# A nanobody against the helix and strand face of an InsH domain protein

The surface covered by this nanobody consisted of a helical stretch, a loop and the exposed edge of a β-strand. It belonged to a transposase InsH N-terminal domain-containing protein from Sphingomonadaceae. Every structure and binding effect described here was computed, and none was measured.

Target sequence: MEPLYFVMAIMGCGDAGAVCEQARVEPIRYRTALECQAAMPEALARNSDLSFPEITGACQQQGMRMAKAKTRPRG

Starting nanobody: EVQLVESGGGLVQAGGSLRLFCAASGFTVSDDYMAWLRQAPGKRREWVATIAPSGSTYYADSVKDRFTISRDNAKNTVSLQMNSLKPEDTAIYFCARIFPPPGTGGLSWYLYWGQGTQVTVSS

The predicted pose of the binder on its target:
Amino acid sequence: MEPLYFVMAIMGCGDAGAVCEQARVEPIRYRTALECQAAMPEALARNSDLSFPEITGACQQQGMRMAKAKTRPRG
Amino acid sequence: EVQLVESGGGLVQAGGSLRLFCAASGFTVSDDYMAWLRQAPGKRREWVATIAPSGSTYYADSVKDRFTISRDNAKNTVSLQMNSLKPEDTAIYFCARIFPPPGTGGLSWYLYWGQGTQVTVSS
């Protein structure tokens, strides 16, 4: 079991109201939500090459103590 | 309604200068990270420059020391001063907004861009 950490998922979204899908996951593991959030502007700029009408980034918690494993909402 | 409208593009000789403008509406440019992106013919879009809410600026290596991003909070505009232009700077230039929507706790961020303005640098 790994310690808790965050990864940044880069999502591409379709036309108005279309479902977003995970297009990339940044390779860096962040120890805290704050570190992940601070990296977001650069990461979105770096991933502006994606061919989607809209691009979003989301900080997603990974790793766990046992109680977290009930869901897989990672995109 | 949020809008980003770019202007100031045109044809310029290598070594010349242009200044691009981005008029923003529906939000305050000083609250968000604002950026310029570009897309050359047949190539993927790439990041050019960013200005943070704090006023700190960041540049891609390919444009550093030649381009300057700035903003005018009174007019709610962002500008890109481009000096020493090279043919490889030829591209459509897009103004972009990078921000966390309210209610996400900063865990989700969005990137939007406008329609773009064409810059053509001739040899």

Numbering is sequential along each chain and follows no antibody scheme. Residues belong to the binder unless identified as the target's.

In the starting model, CDR3 ran alongside the target strand, with the backbones of L107, W109 and L111 hydrogen-bonded to target C59, G57 and I55, respectively. Their side chains, together with I98 and the CDR1 residue Y33, lay against the target surface from Q37 to S48. Framework residues met the target around A45, S48, D49, L50 and I55. Each trial was built on, and compared with, the best design so far, initially this nanobody.

## CDR1 and CDR3 around target P41

Trial 1 combined W109→H with L111→I and ranked worse. W109 had rested on target M40 and P41, and L111 on target L44, S48 and I55. Histidine is smaller and more polar than tryptophan, while isoleucine branches closer to the backbone than leucine. Either could have loosened the packing, but the variant could not be placed reliably.

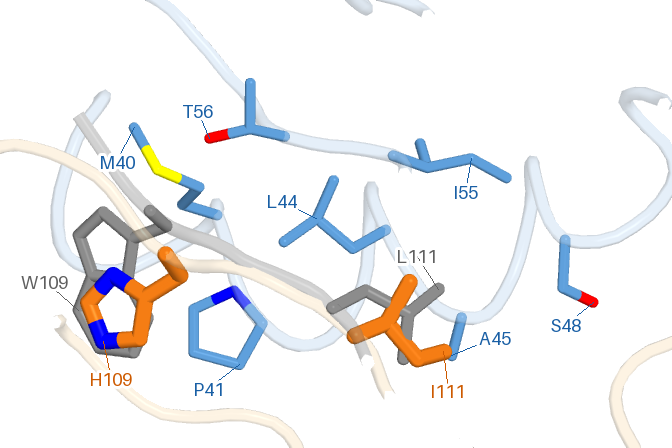
W109→H and L111→I near target M40, P41, L44 and I55, with old side chains gray, new ones orange and target residues blue. In every panel, a dashed line is a polar contact in that particular model; the text follows the consensus of the predictions, so the two can differ.

Trial 2, with Y33→F, G106→F and W109→I, was strongly disfavored by the calculation. It removed the hydroxyl from the ring lying on target P41, added bulk where glycine had grazed target Q37, and replaced the broad indole with a short branched chain. The new contacts were uncertain, and no single substitution could be blamed.

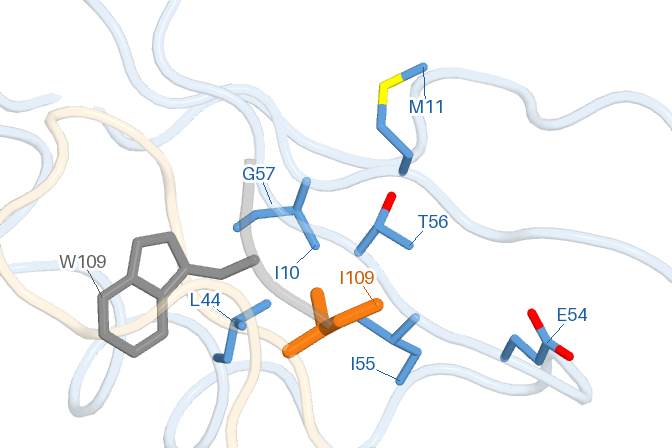
W109→I overlaid on the earlier design's pose, near target L44, I55, T56 and G57.

In trial 3, G105→N, W109→K and L111→M together underperformed in silico. The backbone of G105 had hydrogen-bonded to target Q37, and asparagine may have altered that part of the loop. Lysine introduced a charge where tryptophan had covered nonpolar target M40 and P41, whereas methionine kept position 111 hydrophobic. No dependable geometry emerged to separate these effects.

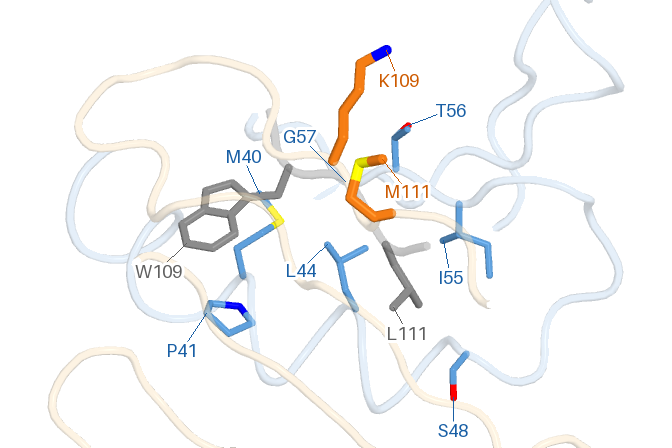
W109→K and L111→M superimposed on the earlier design's pose, beside target M40, P41, L44 and I55.

Trial 4 introduced Y33→M, W109→N and L111→W, and the modelled interaction became much weaker. Both aromatic side chains on target P41 were gone, and a bulky indole replaced the leucine beside target L44 and I55. Although the binding mode was unresolved, tryptophan at 111 evidently did not make up for the other changes.

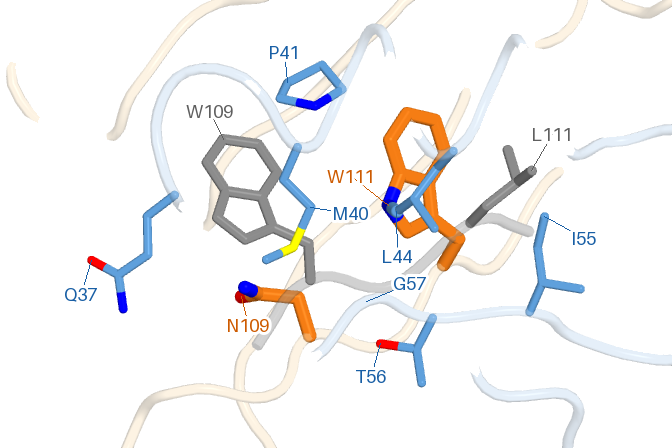
W109→N and L111→W with target M40, P41, L44 and I55.

Trial 5 made Y33→R alone and ranked far worse. Tyrosine had lain against target P41, a common pairing because the proline ring fits well on an aromatic face. Arginine is flexible, charged and costly to remove from water. Its placement was uncertain, but this CDR1 substitution was enough by itself to cause a large predicted loss.

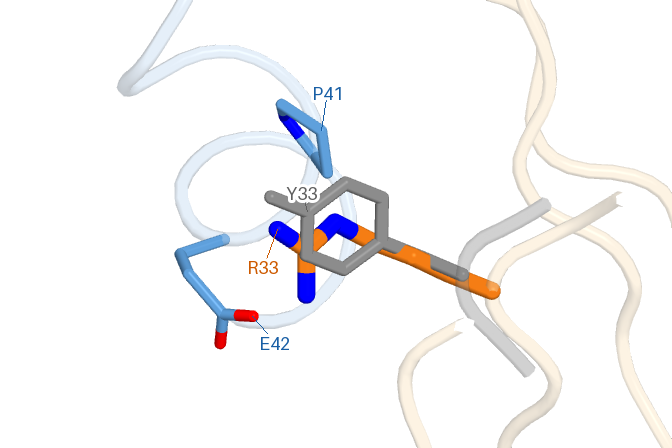
Y33→R beside target P41 and E42.

The pair in trial 6, Y33→M and G106→N, was predicted to be very damaging. Methionine offered target P41 a nonpolar chain in place of a ring, and asparagine added a polar group near target Q37. Poorer packing or a more restricted loop might have been responsible, though the model was too uncertain to show either.

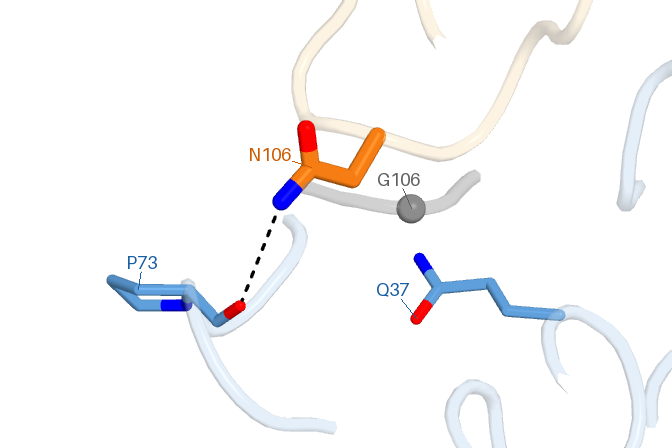
G106→N with target Q37 and P73.

Trial 7 brought together I98→L, G106→V and L111→I, which the calculation disfavored. I98 had touched target P41 and L44, and L111 also met target L44. Exchanging leucine and isoleucine preserves size and hydrophobicity, so side-chain shape may have mattered. So may the stiffer valine at 106, and the new contacts could not be established.

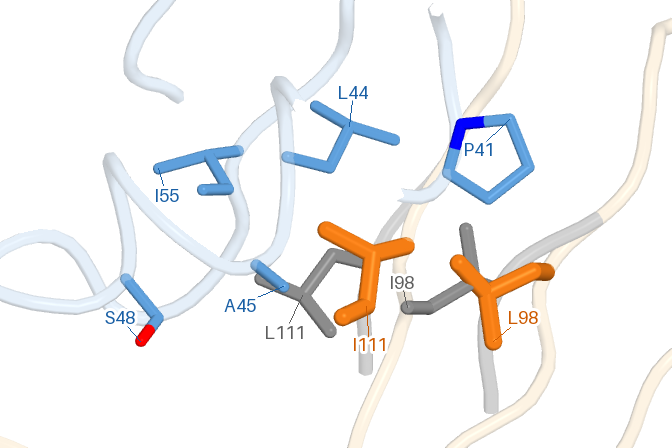
L111→I and I98→L near target P41, L44, A45, S48 and I55.

With W109→V as its only substitution, trial 8 ranked worse. Valine is hydrophobic and well suited to strands, but has far less reach than the indole that had covered target M40 and P41. No trustworthy pose was obtained, yet the result suggested that this site favored a broad side chain over a merely nonpolar one.

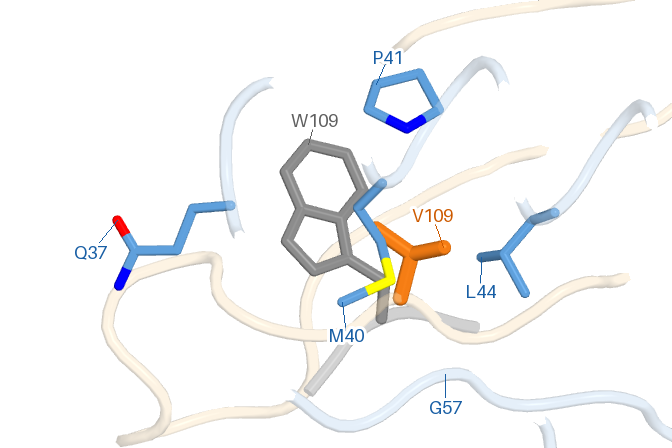
W109→V laid onto the earlier design's pose, with target M40, P41, L44 and G57.

## The CDR3 segment near target Q37 and C59

In trial 9, Y33→E, L107→Y and S108→L were predicted to be tolerated, ranking about level with the best design so far. E33 still contacted target P41. Y107 kept the backbone bond to target C59, while its side chain lay on target A33 and C59 instead of Q37. L108, like the serine before it, only brushed the target. An aromatic ring at 33 was therefore dispensable in this combination, although gains and losses may have cancelled. The substitutions were not carried forward.

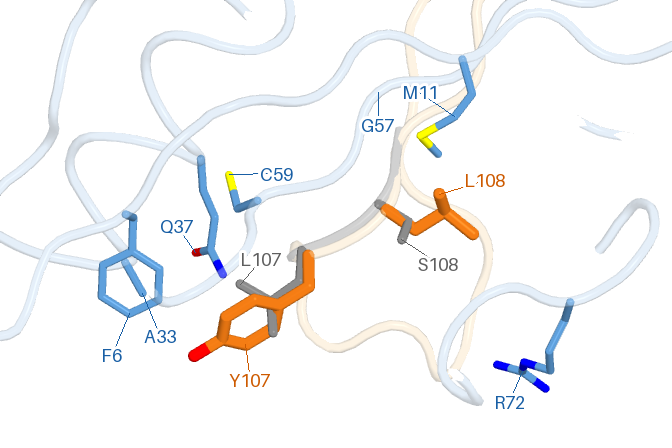
L107→Y and S108→L among target M11, A33, Q37, G57 and C59.

Trial 10 paired I98→V with G106→A, and the modelled interaction weakened. Valine shortened the side chain that had reached target P41 and L44, while alanine reduced backbone freedom near target Q37. Either small change could have mattered, and the variant's position on the target remained unclear.

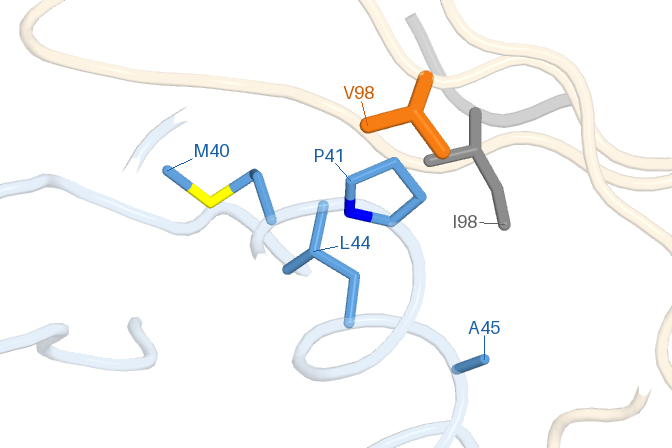
I98→V near target M40, P41, L44 and A45.

Trial 11, carrying L107→Y, S108→Y and W109→I, underperformed by a wide margin in silico. Its contacts could not be assigned with confidence. Because Y107 had been accommodated in trial 9, suspicion fell more on losing the indole over target M40 and P41, in line with trial 8. The larger residue at 108 may also have contributed.

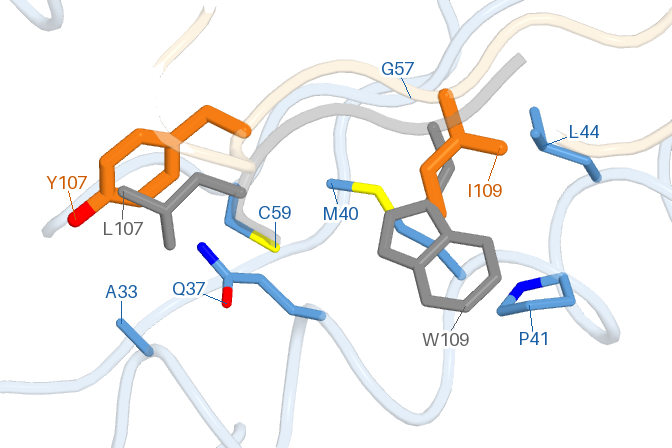
W109→I and L107→Y with target A33, Q37, M40, P41 and C59.

G105→A, G106→A and L107→V made up trial 12, which ranked far worse. All the original residues had been near target Q37, with G105 bonding to it through the backbone and L107 resting against it. Glycine permits turns that alanine adopts poorly, and valine has less reach than leucine. A distorted loop was plausible, but no reliable structure confirmed it. The starting nanobody remained the best design so far.

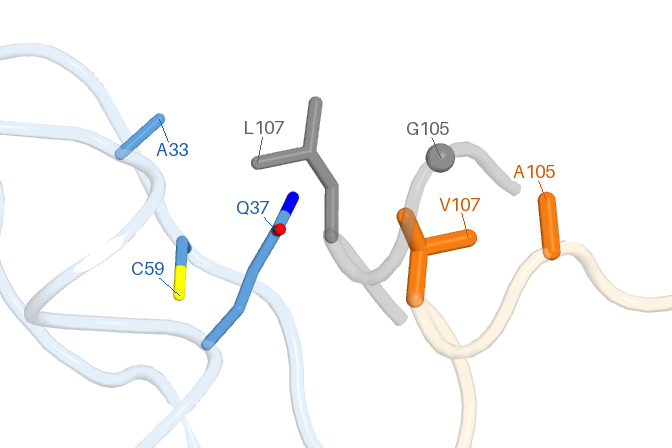
L107→V and G105→A beside target A33, Q37 and C59.

## Along the target strand and the adjoining helix

Trial 13 introduced Y110→W and Y112→W and was favored by the calculation. Y110 had lain on target T56, and the larger W110 extended to target G17 and E54 as well. W112 touched target E54 more lightly than tyrosine had, while the unchanged S108 gained a hydrogen bond to the backbone of target G57. Wider coverage may have helped, though neither substitution was tested alone. Both were carried forward.

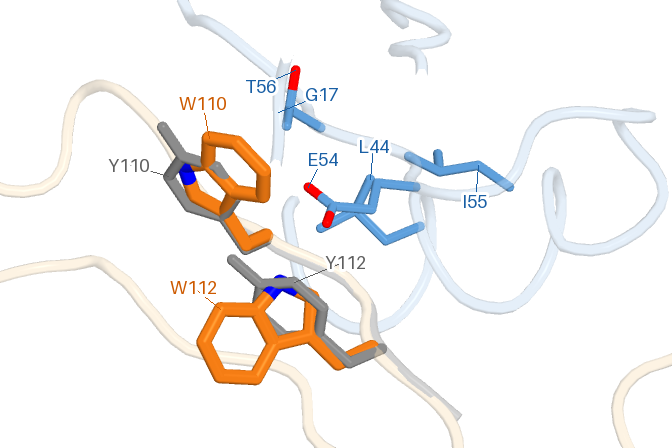
Y110→W and Y112→W with target G17, E54, I55 and T56.

In trial 14, S108→I outperformed the best design so far in silico and was kept. The serine's hydrogen bond to target G57 disappeared, and isoleucine made only glancing contact with target G57 and A58, so the contacts did not explain the gain. One possibility was that a β-branched residue steadied the extended backbone used for strand pairing.

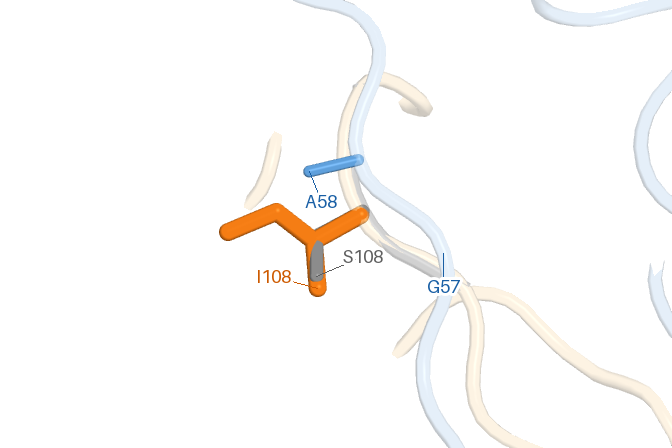
S108→I next to target G57 and A58.

Trial 15 combined T104→G, W110→S and L111→M, and the modelled interaction grew stronger. Position 104 had no persistent target contact before or after. W110 had by then covered target C13, G17, E54 and T56, whereas serine only skimmed the surface. M111 retained leucine's contacts, including the backbone bond to target I55, and also reached target A45. The backbone of G106 gained a hydrogen bond to target Q37.

Flexible methionine may have fitted better between helix and strand, and glycine may have let the loop settle, but the contributions could not be separated. A large ring at 110 was unnecessary in this setting. All three substitutions were carried forward.

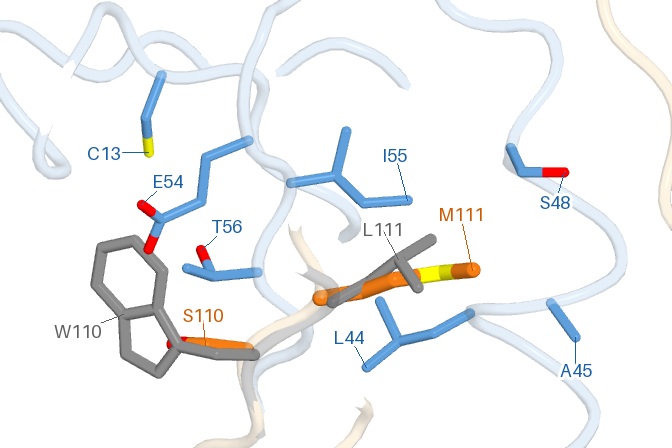
L111→M and W110→S among target L44, A45, S48, E54, I55 and T56.

The substitutions of trial 16, I98→Y and G105→S, were predicted to be severely damaging. Tyrosine may have crowded the space that isoleucine occupied against target P41 and L44. Serine may have disturbed the backbone geometry through which G105 bonded to target Q37. Without a credible bound arrangement, both explanations stayed open.

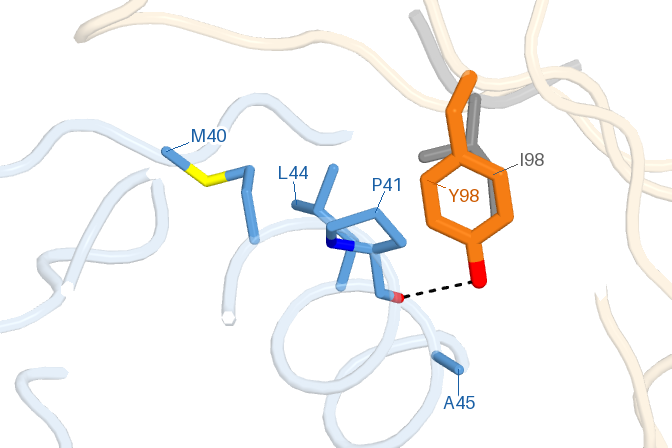
I98→Y near target M40, P41, L44 and A45.

Trial 17 made the single substitution S110→Q and ranked worse. Glutamine, like serine, made only faint contact with target L44, E54, I55 and T56, while I108 settled against target A58. These contacts gave no clear reason for the loss. The longer polar chain may have given up mobility or hydration without finding a partner, and serine was retained.

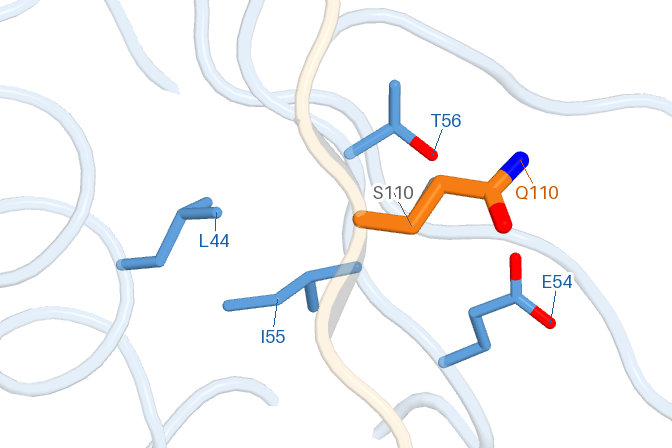
S110→Q beside target L44, E54, I55 and T56.

## The interface as a whole

The best design overall came from trial 15 and differed from the start by T104→G, S108→I, Y110→S, L111→M and Y112→W. It ranked far better than the starting nanobody, and its interface was predicted with moderate confidence.

Final sequence: EVQLVESGGGLVQAGGSLRLFCAASGFTVSDDYMAWLRQAPGKRREWVATIAPSGSTYYADSVKDRFTISRDNAKNTVSLQMNSLKPEDTAIYFCARIFPPPGGGGLIWSMWWGQGTQVTVSS

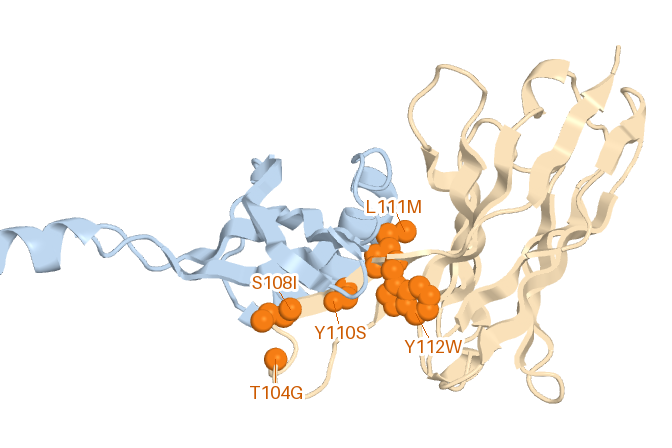
The final complex, with the target pale blue, the binder pale orange and side chains that differ from the start shown as orange spheres.

The predictions favored a CDR3 that paired its backbone at 107, 109 and 111 with the target strand while laying hydrophobic side chains against the adjoining helix. This meant leucine at 107 on target Q37 and C59, with tyrosine a possible alternative, and tryptophan at 109 over target M40 and P41. The best combination placed methionine at 111 among target L44, A45, S48 and I55. Y33 and I98 completed the cover of target P41, and the backbones of G105 and G106 bonded to target Q37.

At the intervening positions, isoleucine was preferred to serine at 108, and serine to glutamine at 110. W112 rested on target E54 in the final model. Framework residues L37, R44, R45 and W47 met target A45 and the loop from S48 to L50, but were never varied.

The clearest changes to avoid, according to the calculation, were arginine at 33 and a smaller side chain at 109. Every variant that replaced I98, G105 or G106 also ranked lower, though always alongside other substitutions. On that more limited evidence, the predictions favored keeping isoleucine against the target helix and glycines beside target Q37.